# Minibinder design against the Acinetobacter tail terminator

The target is the tail terminator from Acinetobacter, or possibly one domain of it.

Target sequence: MNNLEEDDLFAVLKEIEARLTPFMQEWGVLKIYTPMNVGATSELSQVTPNIQVNYRRMRKTDEKARGRTVALAPQWEVTVVVRHAASQLDATQAFLLGGVLIKKVIKKLIGWQPKSSNEPLSLLNIDHDISKMCLYVTGIFESKTNVTAD

Starting minibinder: SFTFLLASVLFRLGRRLDEEDADIAKKILRFLAELEAAASGNSTEANREAAREVAADPEKYVRFLRRLLRRTRDEDDREILERAIEEVERAS

Predicted structure:
């Protein structure tokens, strides 16, 4: 009931989680983390392979009805996280698994229209980051929503 | 909410936090959640406890937020962290 989630503007985050959840077992993904699971993860304690779904920023794209309606494009980070092999010396294997998993995520999300979005999701960018323990491969997706004045 | 915006920033940055810093981050989020919930009557004991801990030693939590701010280049993330510092400073 009293969680950190905001109202309709962030509903797409939950829809992304729900979209990906049925495929976790097939993909070998052990967990999906969101900001609402605060306290679930430090890098040492996170369960991998996992998917993280996070909000990035809100982009204002347009005004309609003489300023009474604003078109917003929220951006969402969907990150696959794989631990380096036990040795932490074989980043090649982590990149291969990370690449496979992010491709699977992209295939499920591009062109799919969440109920809270006026348009299907689009992919804006793919980034990666590597720490001492994990590879993070992030797809940045964008949805569309309109907000109208009372 | 501001709490959610900070949660998203700390969630991204938390990938590289040790356990002690992750615990500090959680307490800041609970403190902010308490501020929001207390106005609407939705307070919890866990959040009230975190708020008391932040109020008892706000400089500990500000130092953490300033460490993150120094490592953060994204202007939107920096603005969120700066506002969080202001909220913690008001806790005393």
């Amino acid at each position: 009931m009293n969680n950190l989630e905001e109202d309709d503007l962030f509903a797409v985050l939950k829809e992304i989680e729900a979209r990906l959840t049925p495929f976790m077992q097939e993909w070998g993904v052990l967990k999906i983390y969101t900001p609402m699971n605060v306290g679930a993860t430090s890098e040492l304690s996170q369960v991998t392979p996992n998917i993280q779904v996070n909000y990035r920023r809100m982009r204002k794209t347009d005004e309609k009805a003489r300023g009474r309606t604003v078109a917003l494009a929220p951006q969402w980070e969907v990150t696959v996280v794989v631990r380096h092999a036990a040795s932490q010396l074989d980043a090649t294997q982590a990149f291969l698994l990370g690449g496979v998993l992010i491709k699977k995520v992209i295939k499920k999300l591009i062109g799919w229209q969440p109920k809270s979005s006026n348009e299907p999701l689009s992919l804006l960018n793919i980034d990666h980051d590597i720490s001492k323990m994990c590879l993070y491969v992030t797809g940045i997706f964008e949805s569309k929503t309109n907000v109208t004045a009372d | 909410s501001f709490t959610f915006l900070l949660a998203s920033v700390l969630f991204r940055l938390g990938r590289r936090l040790d356990e002690e810093d992750a615990d500090i981050a959680k307490k800041i989020l609970r403190f902010l959640a308490e501020l929001e919930a207390a106005a609407s009557g939705n307070s919890t004991e866990a959040n009230r406890e975190a708020a008391r801990e932040v109020a008892a030693d706000p400089e500990k939590y500000v130092r953490f937020l300033r460490r993150l701010l120094r490592r953060t280049r994204d202007e939107d993330d920096r603005e969120i962290l700066e506002r969080a510092i202001e909220e913690v400073e008001r806790a005393s």

Every structure and binding effect described here is a computer prediction, not a measurement.

## 1. S8E

Computed against the template (the best design so far, here the starting one), S8E is strongly negative for binding. Binder Ser8, in helix 1, makes a backbone hydrogen bond to target Asn54 and rests against Tyr55. With glutamate, the model cannot place the binder reliably. A long, charged side chain probably fits poorly so close to the target's strand.

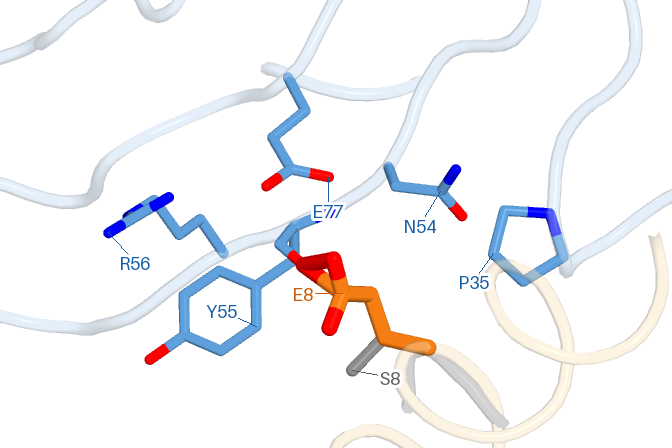
S8E near target Asn54, Tyr55 and Arg56, with the old side chain gray, the new one orange and target residues blue. The close-ups each come from a single predicted structure, whose polar contacts are dashed; a bond that most other predictions lack is treated as absent in the text.

## 2. L5A/K26A/N42E

Given L5A/K26A/N42E, the mutant is expected to bind far less well than the template. Alanine at binder position 5 gives up leucine's packing against target Tyr55, while positions 26 and 42 had only grazed the target. The binder also loses Phe4's contact with target Met36, Arg12's packing on Arg56 and Asp76's salt bridge to Arg57. Trimming Leu5 is a plausible cause, but no swap is tested alone.

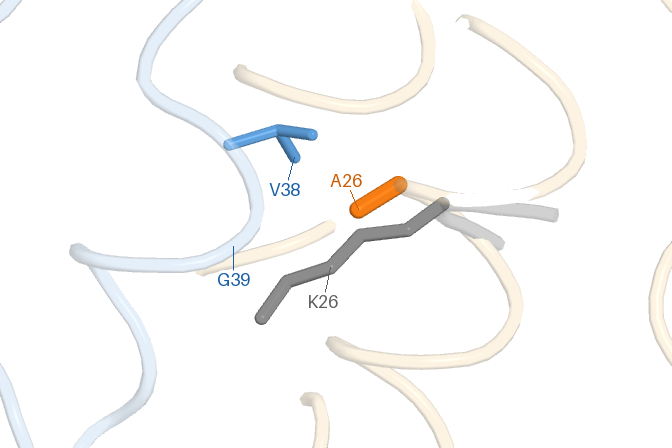
K26A beside target Val38 and Gly39.

## 3. R12W

When R12W is modeled, the complex is severely destabilized. Binder Arg12, in helix 1, forms a salt bridge with target Glu77 and lies against Arg56 despite their like charges. The mutant has no dependable docked position, perhaps because a bulky, neutral ring cannot replace that charge pairing.

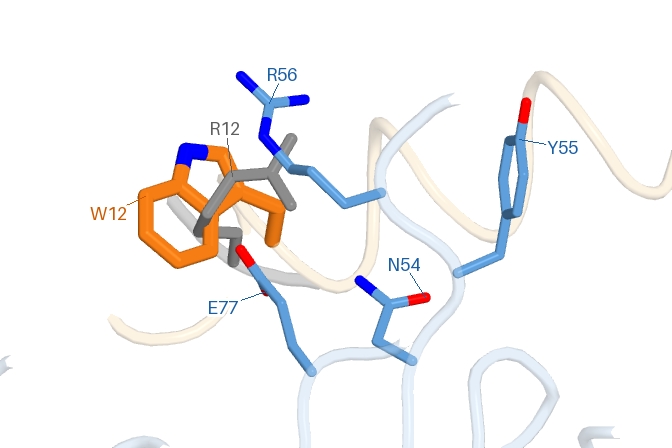
R12W near target Tyr55, Arg56 and Glu77.

## 4. L17Y

Computed against the template, L17Y is positive for binding. Binder Leu17, in a loop, brushes target Ser42 and Glu43, and tyrosine brushes only Ser42, which hardly explains the gain. The effect may be indirect, since binder Arg15 trades a hydrogen bond to target Gln52 for a salt bridge with Asp129. This mutant becomes the template.

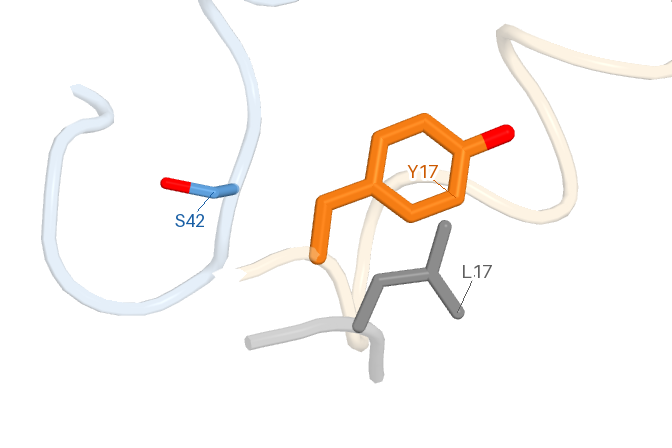
L17Y beside target Ser42.

## 5. L10Y

Given L10Y, predicted binding falls short of the template's. Binder Leu10, in helix 1, lightly touches target Val38, whereas tyrosine finds no lasting partner. Binder Phe4 gains packing on target Pro35, so these small contact changes leave the decline largely unexplained.

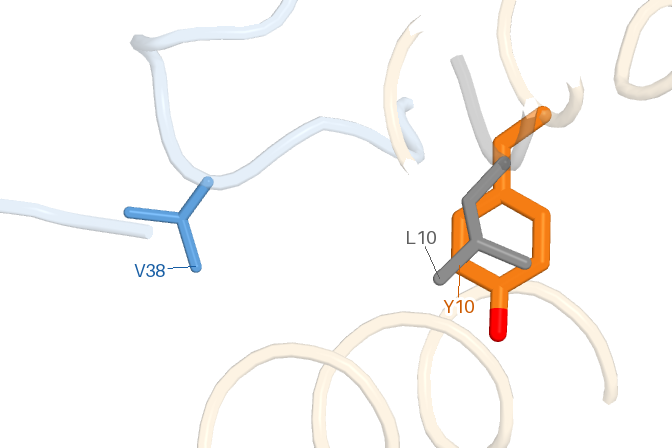
L10Y beside target Val38.

## 6. F4H

Modeling F4H destabilizes the complex. Binder Phe4, early in helix 1, sits against target Phe10, Leu13 and Tyr55. Histidine keeps Phe10 and reaches Met36 but loses the others, and its smaller, more polar ring likely suits this hydrophobic patch less well. Binder Tyr17 picks up target Ala40, while Arg12 leaves target Arg56 and Asp76 loses its salt bridge to Arg57.

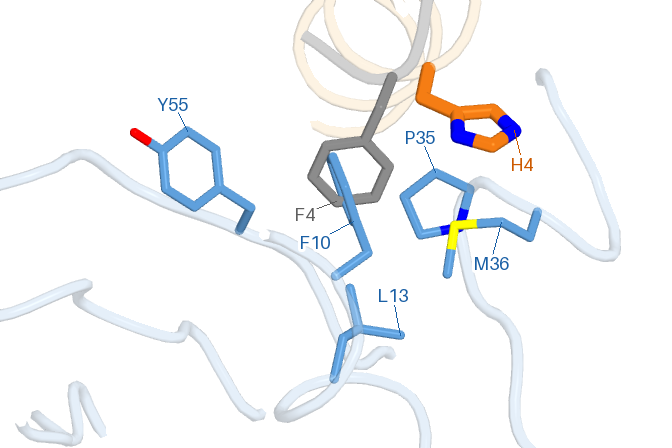
F4H among target Phe10, Leu13, Met36 and Tyr55.

## 7. A7V

The computed effect of A7V on binding is negative. Binder position 7, in helix 1, contacts target Pro35 as either alanine or valine. Binder Ala22 gains contact with target Ser42, but Arg15 loses its salt bridge to Asp129. The branched valine may nudge the helix out of place.

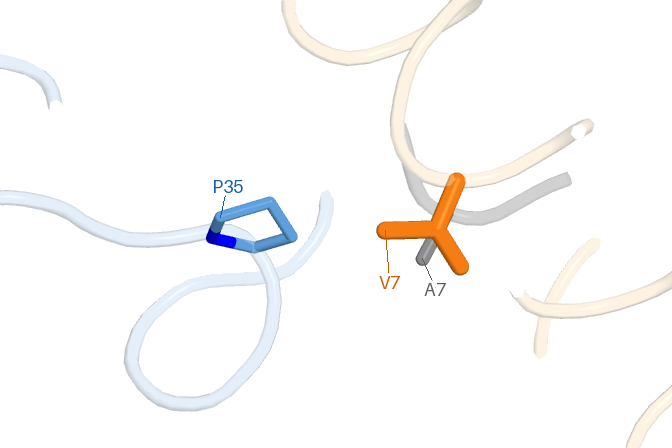
A7V beside target Pro35.

## 8. R15L

With R15L, the mutant is expected to bind less well than the template. Binder Arg15, in helix 1, pairs with target Asp129 and packs against Tyr136. Leucine instead leans on target Gln52, and its backbone hydrogen-bonds to that of Glu43. These contacts apparently cannot repay the lost ones.

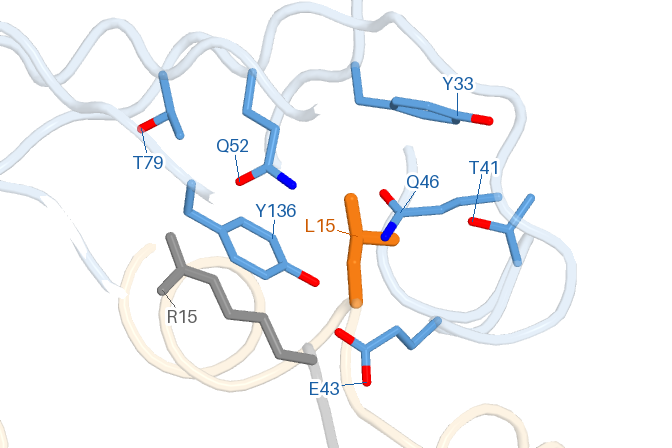
R15L near target Glu43, Gln52 and Tyr136.

## 9. R12E

When R12E is modeled, the complex is greatly weakened, and no reliable pose emerges. In the template, binder Arg12 hydrogen-bonds to the backbone of target Tyr55 as well as pairing with Glu77. An acid might seem a good match for nearby target Arg56, but it would also face Glu77. Together with R12W, this suggests that arginine's own interactions matter more than relieving the like-charge contact.

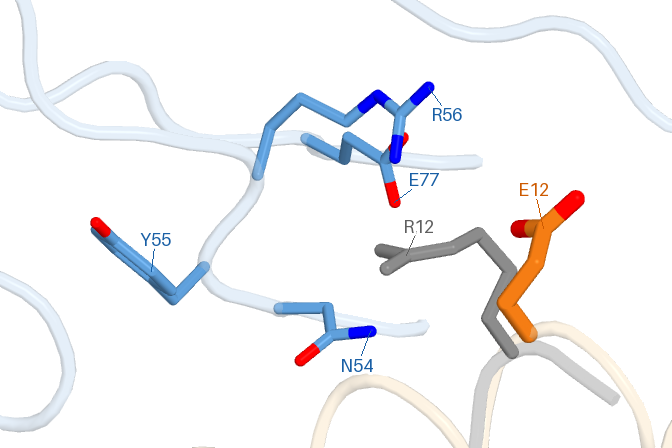
R12E laid onto the template's pose, near target Tyr55, Arg56 and Glu77.

## 10. S8D

Computed against the template, S8D is strongly negative for binding. Aspartate is shorter than glutamate, yet it too leaves the binder without a trustworthy pose when it replaces Ser8 against target Asn54 and Tyr55. Both acids add bulk and charge, so either property could be responsible.

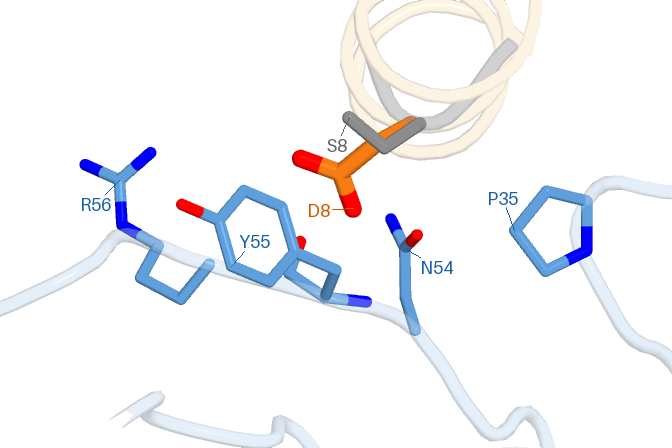
S8D laid onto the template's pose, near target Pro35, Asn54 and Tyr55.

## 11. L10W

Given L10W, the mutant is predicted to trail the template in binding. Tryptophan grazes target Gly39 where leucine grazed Val38. Binder Phe4 again gains target Pro35, but Ser8 loses its packing on Tyr55 and Arg15 its bridge to Asp129. As with tyrosine, a large ring here may disturb how helix 1 sits while adding little contact.

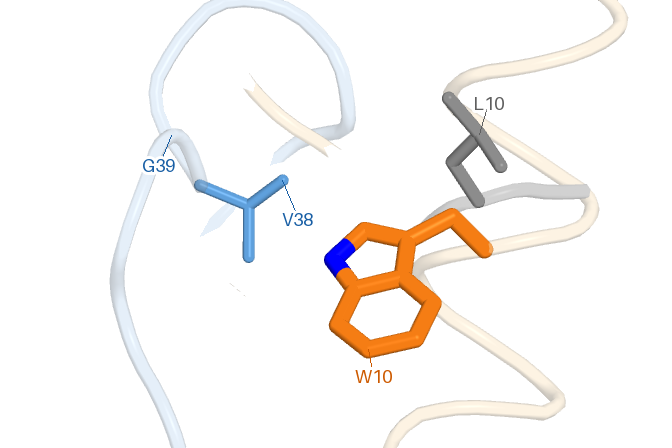
L10W beside target Val38 and Gly39.

## 12. F4W/L13N/A37G

Modeling F4W/L13N/A37G stabilizes the complex. Binder Trp4 packs against target Met36, where phenylalanine touched Phe10, Leu13 and Tyr55. Binder positions 13 (helix 1) and 37 (helix 2) make no persistent target contact before or after. Binder Arg12 adds packing on target Glu77, and Ala22 on Ser42. A larger aromatic ring plausibly suits the hydrophobic patch, but the credit cannot be assigned to one swap. The whole set enters the template.

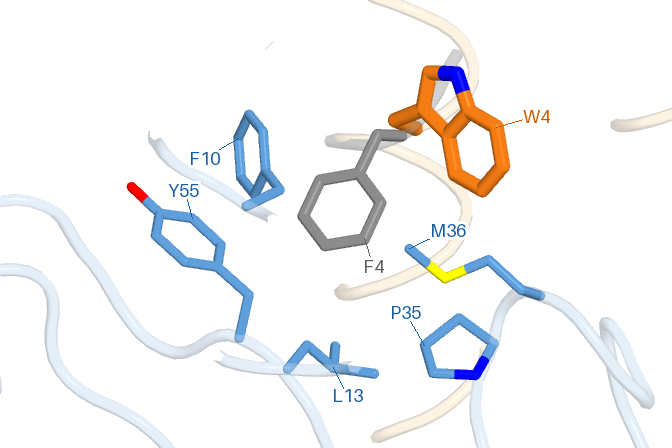
F4W among target Phe10, Leu13, Pro35 and Met36.

## 13. L29M

L29M is computed to be positive for binding. Binder Leu29, in helix 2, contacts target Gly39, whereas methionine reaches Val38. Binder Leu10 now packs on target Val38 too, Phe11 on Thr41 and Lys26 on Gly39, while binder Glu19 and Ala22 let go of the loop around target Ser42. The flexible methionine may allow a snugger hydrophobic fit around Val38. This mutant is the new template.

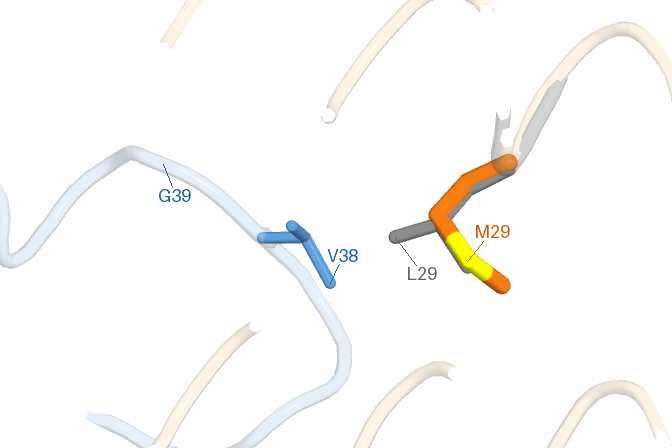
L29M beside target Val38 and Gly39.

## 14. S1R/R15L/K26R

Given S1R/R15L/K26R, expected binding falls far below the template's. Binder position 1 has no lasting target contact either way, and position 26 shifts from target Gly39 to Ala40. Leu15 leaves target Asp129 and Tyr136's side chain for packing that includes Tyr33, Val38, Thr41 and Gln46, along with backbone hydrogen bonds. Binder Arg16 takes over the bridge to target Asp129, but Trp4 loses Leu13 and Pro35, and Leu10 loses Val38. The earlier R15L result makes that swap a suspect, though this mutant does not isolate it.

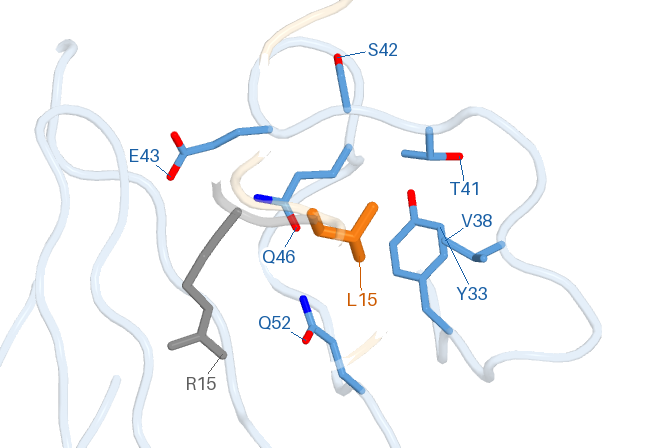
R15L near target Tyr33, Val38, Thr41, Glu43 and Gln46.

## 15. S8E

When S8E is modeled on the current template, the complex is again severely destabilized. Binder Ser8 still sits against target Asn54 and Tyr55, and glutamate still yields no convincing pose. The swaps adopted elsewhere have evidently not made this site more accommodating.

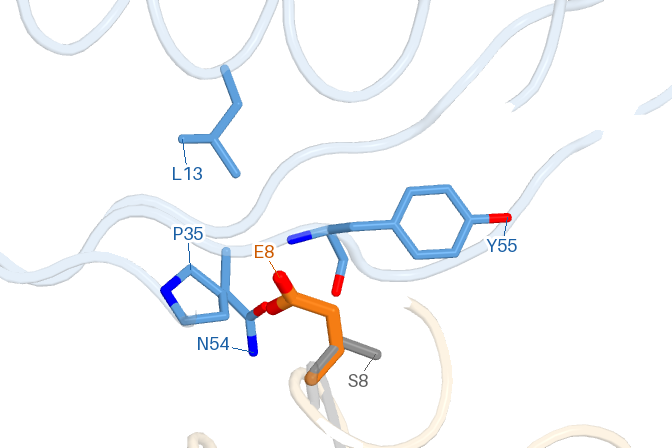
S8E laid onto the template's pose, near target Leu13, Asn54 and Tyr55.

## 16. R15F

Computed against the template, R15F is negative for binding. Phenylalanine preserves binder Arg15's packing against target Tyr136 but cannot form the salt bridge with Asp129. This points to the charge pairing as an important part of arginine's contribution.

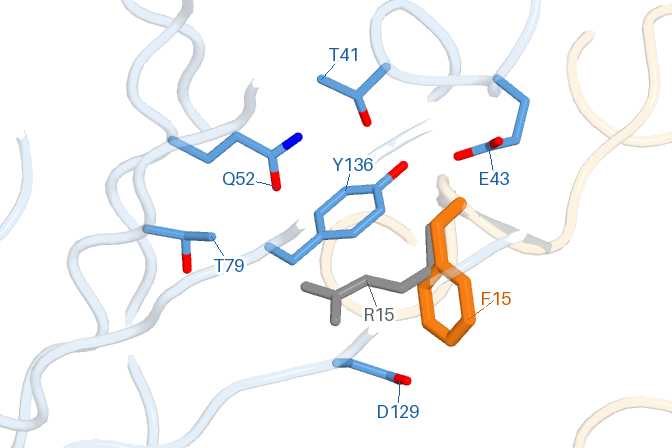
R15F near target Gln52, Asp129 and Tyr136.

## 17. R15L

Given R15L alone, the mutant is expected to fall far short of the current template in binding. Leucine abandons target Asp129 and Tyr136 for Tyr33, Val38, Thr41 and Gln46, with a backbone hydrogen bond to Glu43. Binder Arg16 pairs with target Asp129 instead, without rescuing the result. R15L thus suffices for a large predicted loss without S1R or K26R, even though leucine touches more of the target than arginine does.

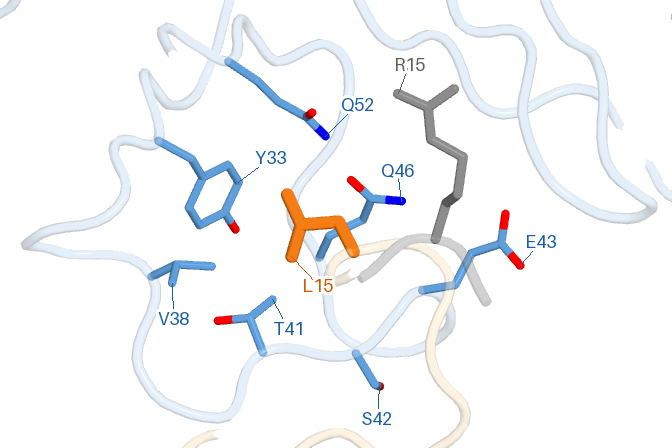
R15L near target Tyr33, Val38, Thr41, Glu43 and Gln46.

## The best design

Mutant 13 is the best overall, carrying F4W/L13N/L17Y/L29M/A37G. It is predicted to bind far better than the starting design, and its interface is modeled with confidence.

Final sequence: SFTWLLASVLFRNGRRYDEEDADIAKKIMRFLAELEGAASGNSTEANREAAREVAADPEKYVRFLRRLLRRTRDEDDREILERAIEEVERAS

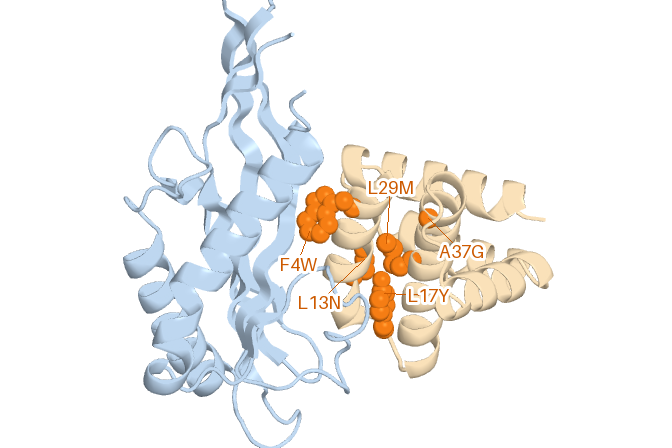
The final complex, with the target pale blue, the binder pale orange and side chains that differ from the start shown as orange spheres.

## What this target wants

The predictions favor an interface carried by binder helix 1, hydrophobic at its start and positively charged further along. Position 4 suits a large hydrophobic ring, with the final Trp4 covering target Phe10, Leu13, Pro35 and Met36. Binder Leu5 and the small, neutral Ser8 lie against target Tyr55, and position 7 does better as alanine than valine. Binder Phe11, never swapped, packs broadly against target Tyr33, Thr34, Pro35, Thr41, Gln52 and Asn54.

Arginine is favored at binder positions 12 and 15, pairing with target Glu77 and Asp129 respectively. Binder Leu10 and Met29 supply nonaromatic hydrophobic packing on target Val38, and tyrosine is preferred to leucine at position 17 for unclear reasons. Binder Asp74, Asp76 and Asp77, also untested, complement target Arg56 and Arg57.

The models argue against acids at binder position 8, histidine at 4, large rings at 10, tryptophan or glutamate at 12, and trading Arg15's salt bridge for hydrophobic contact.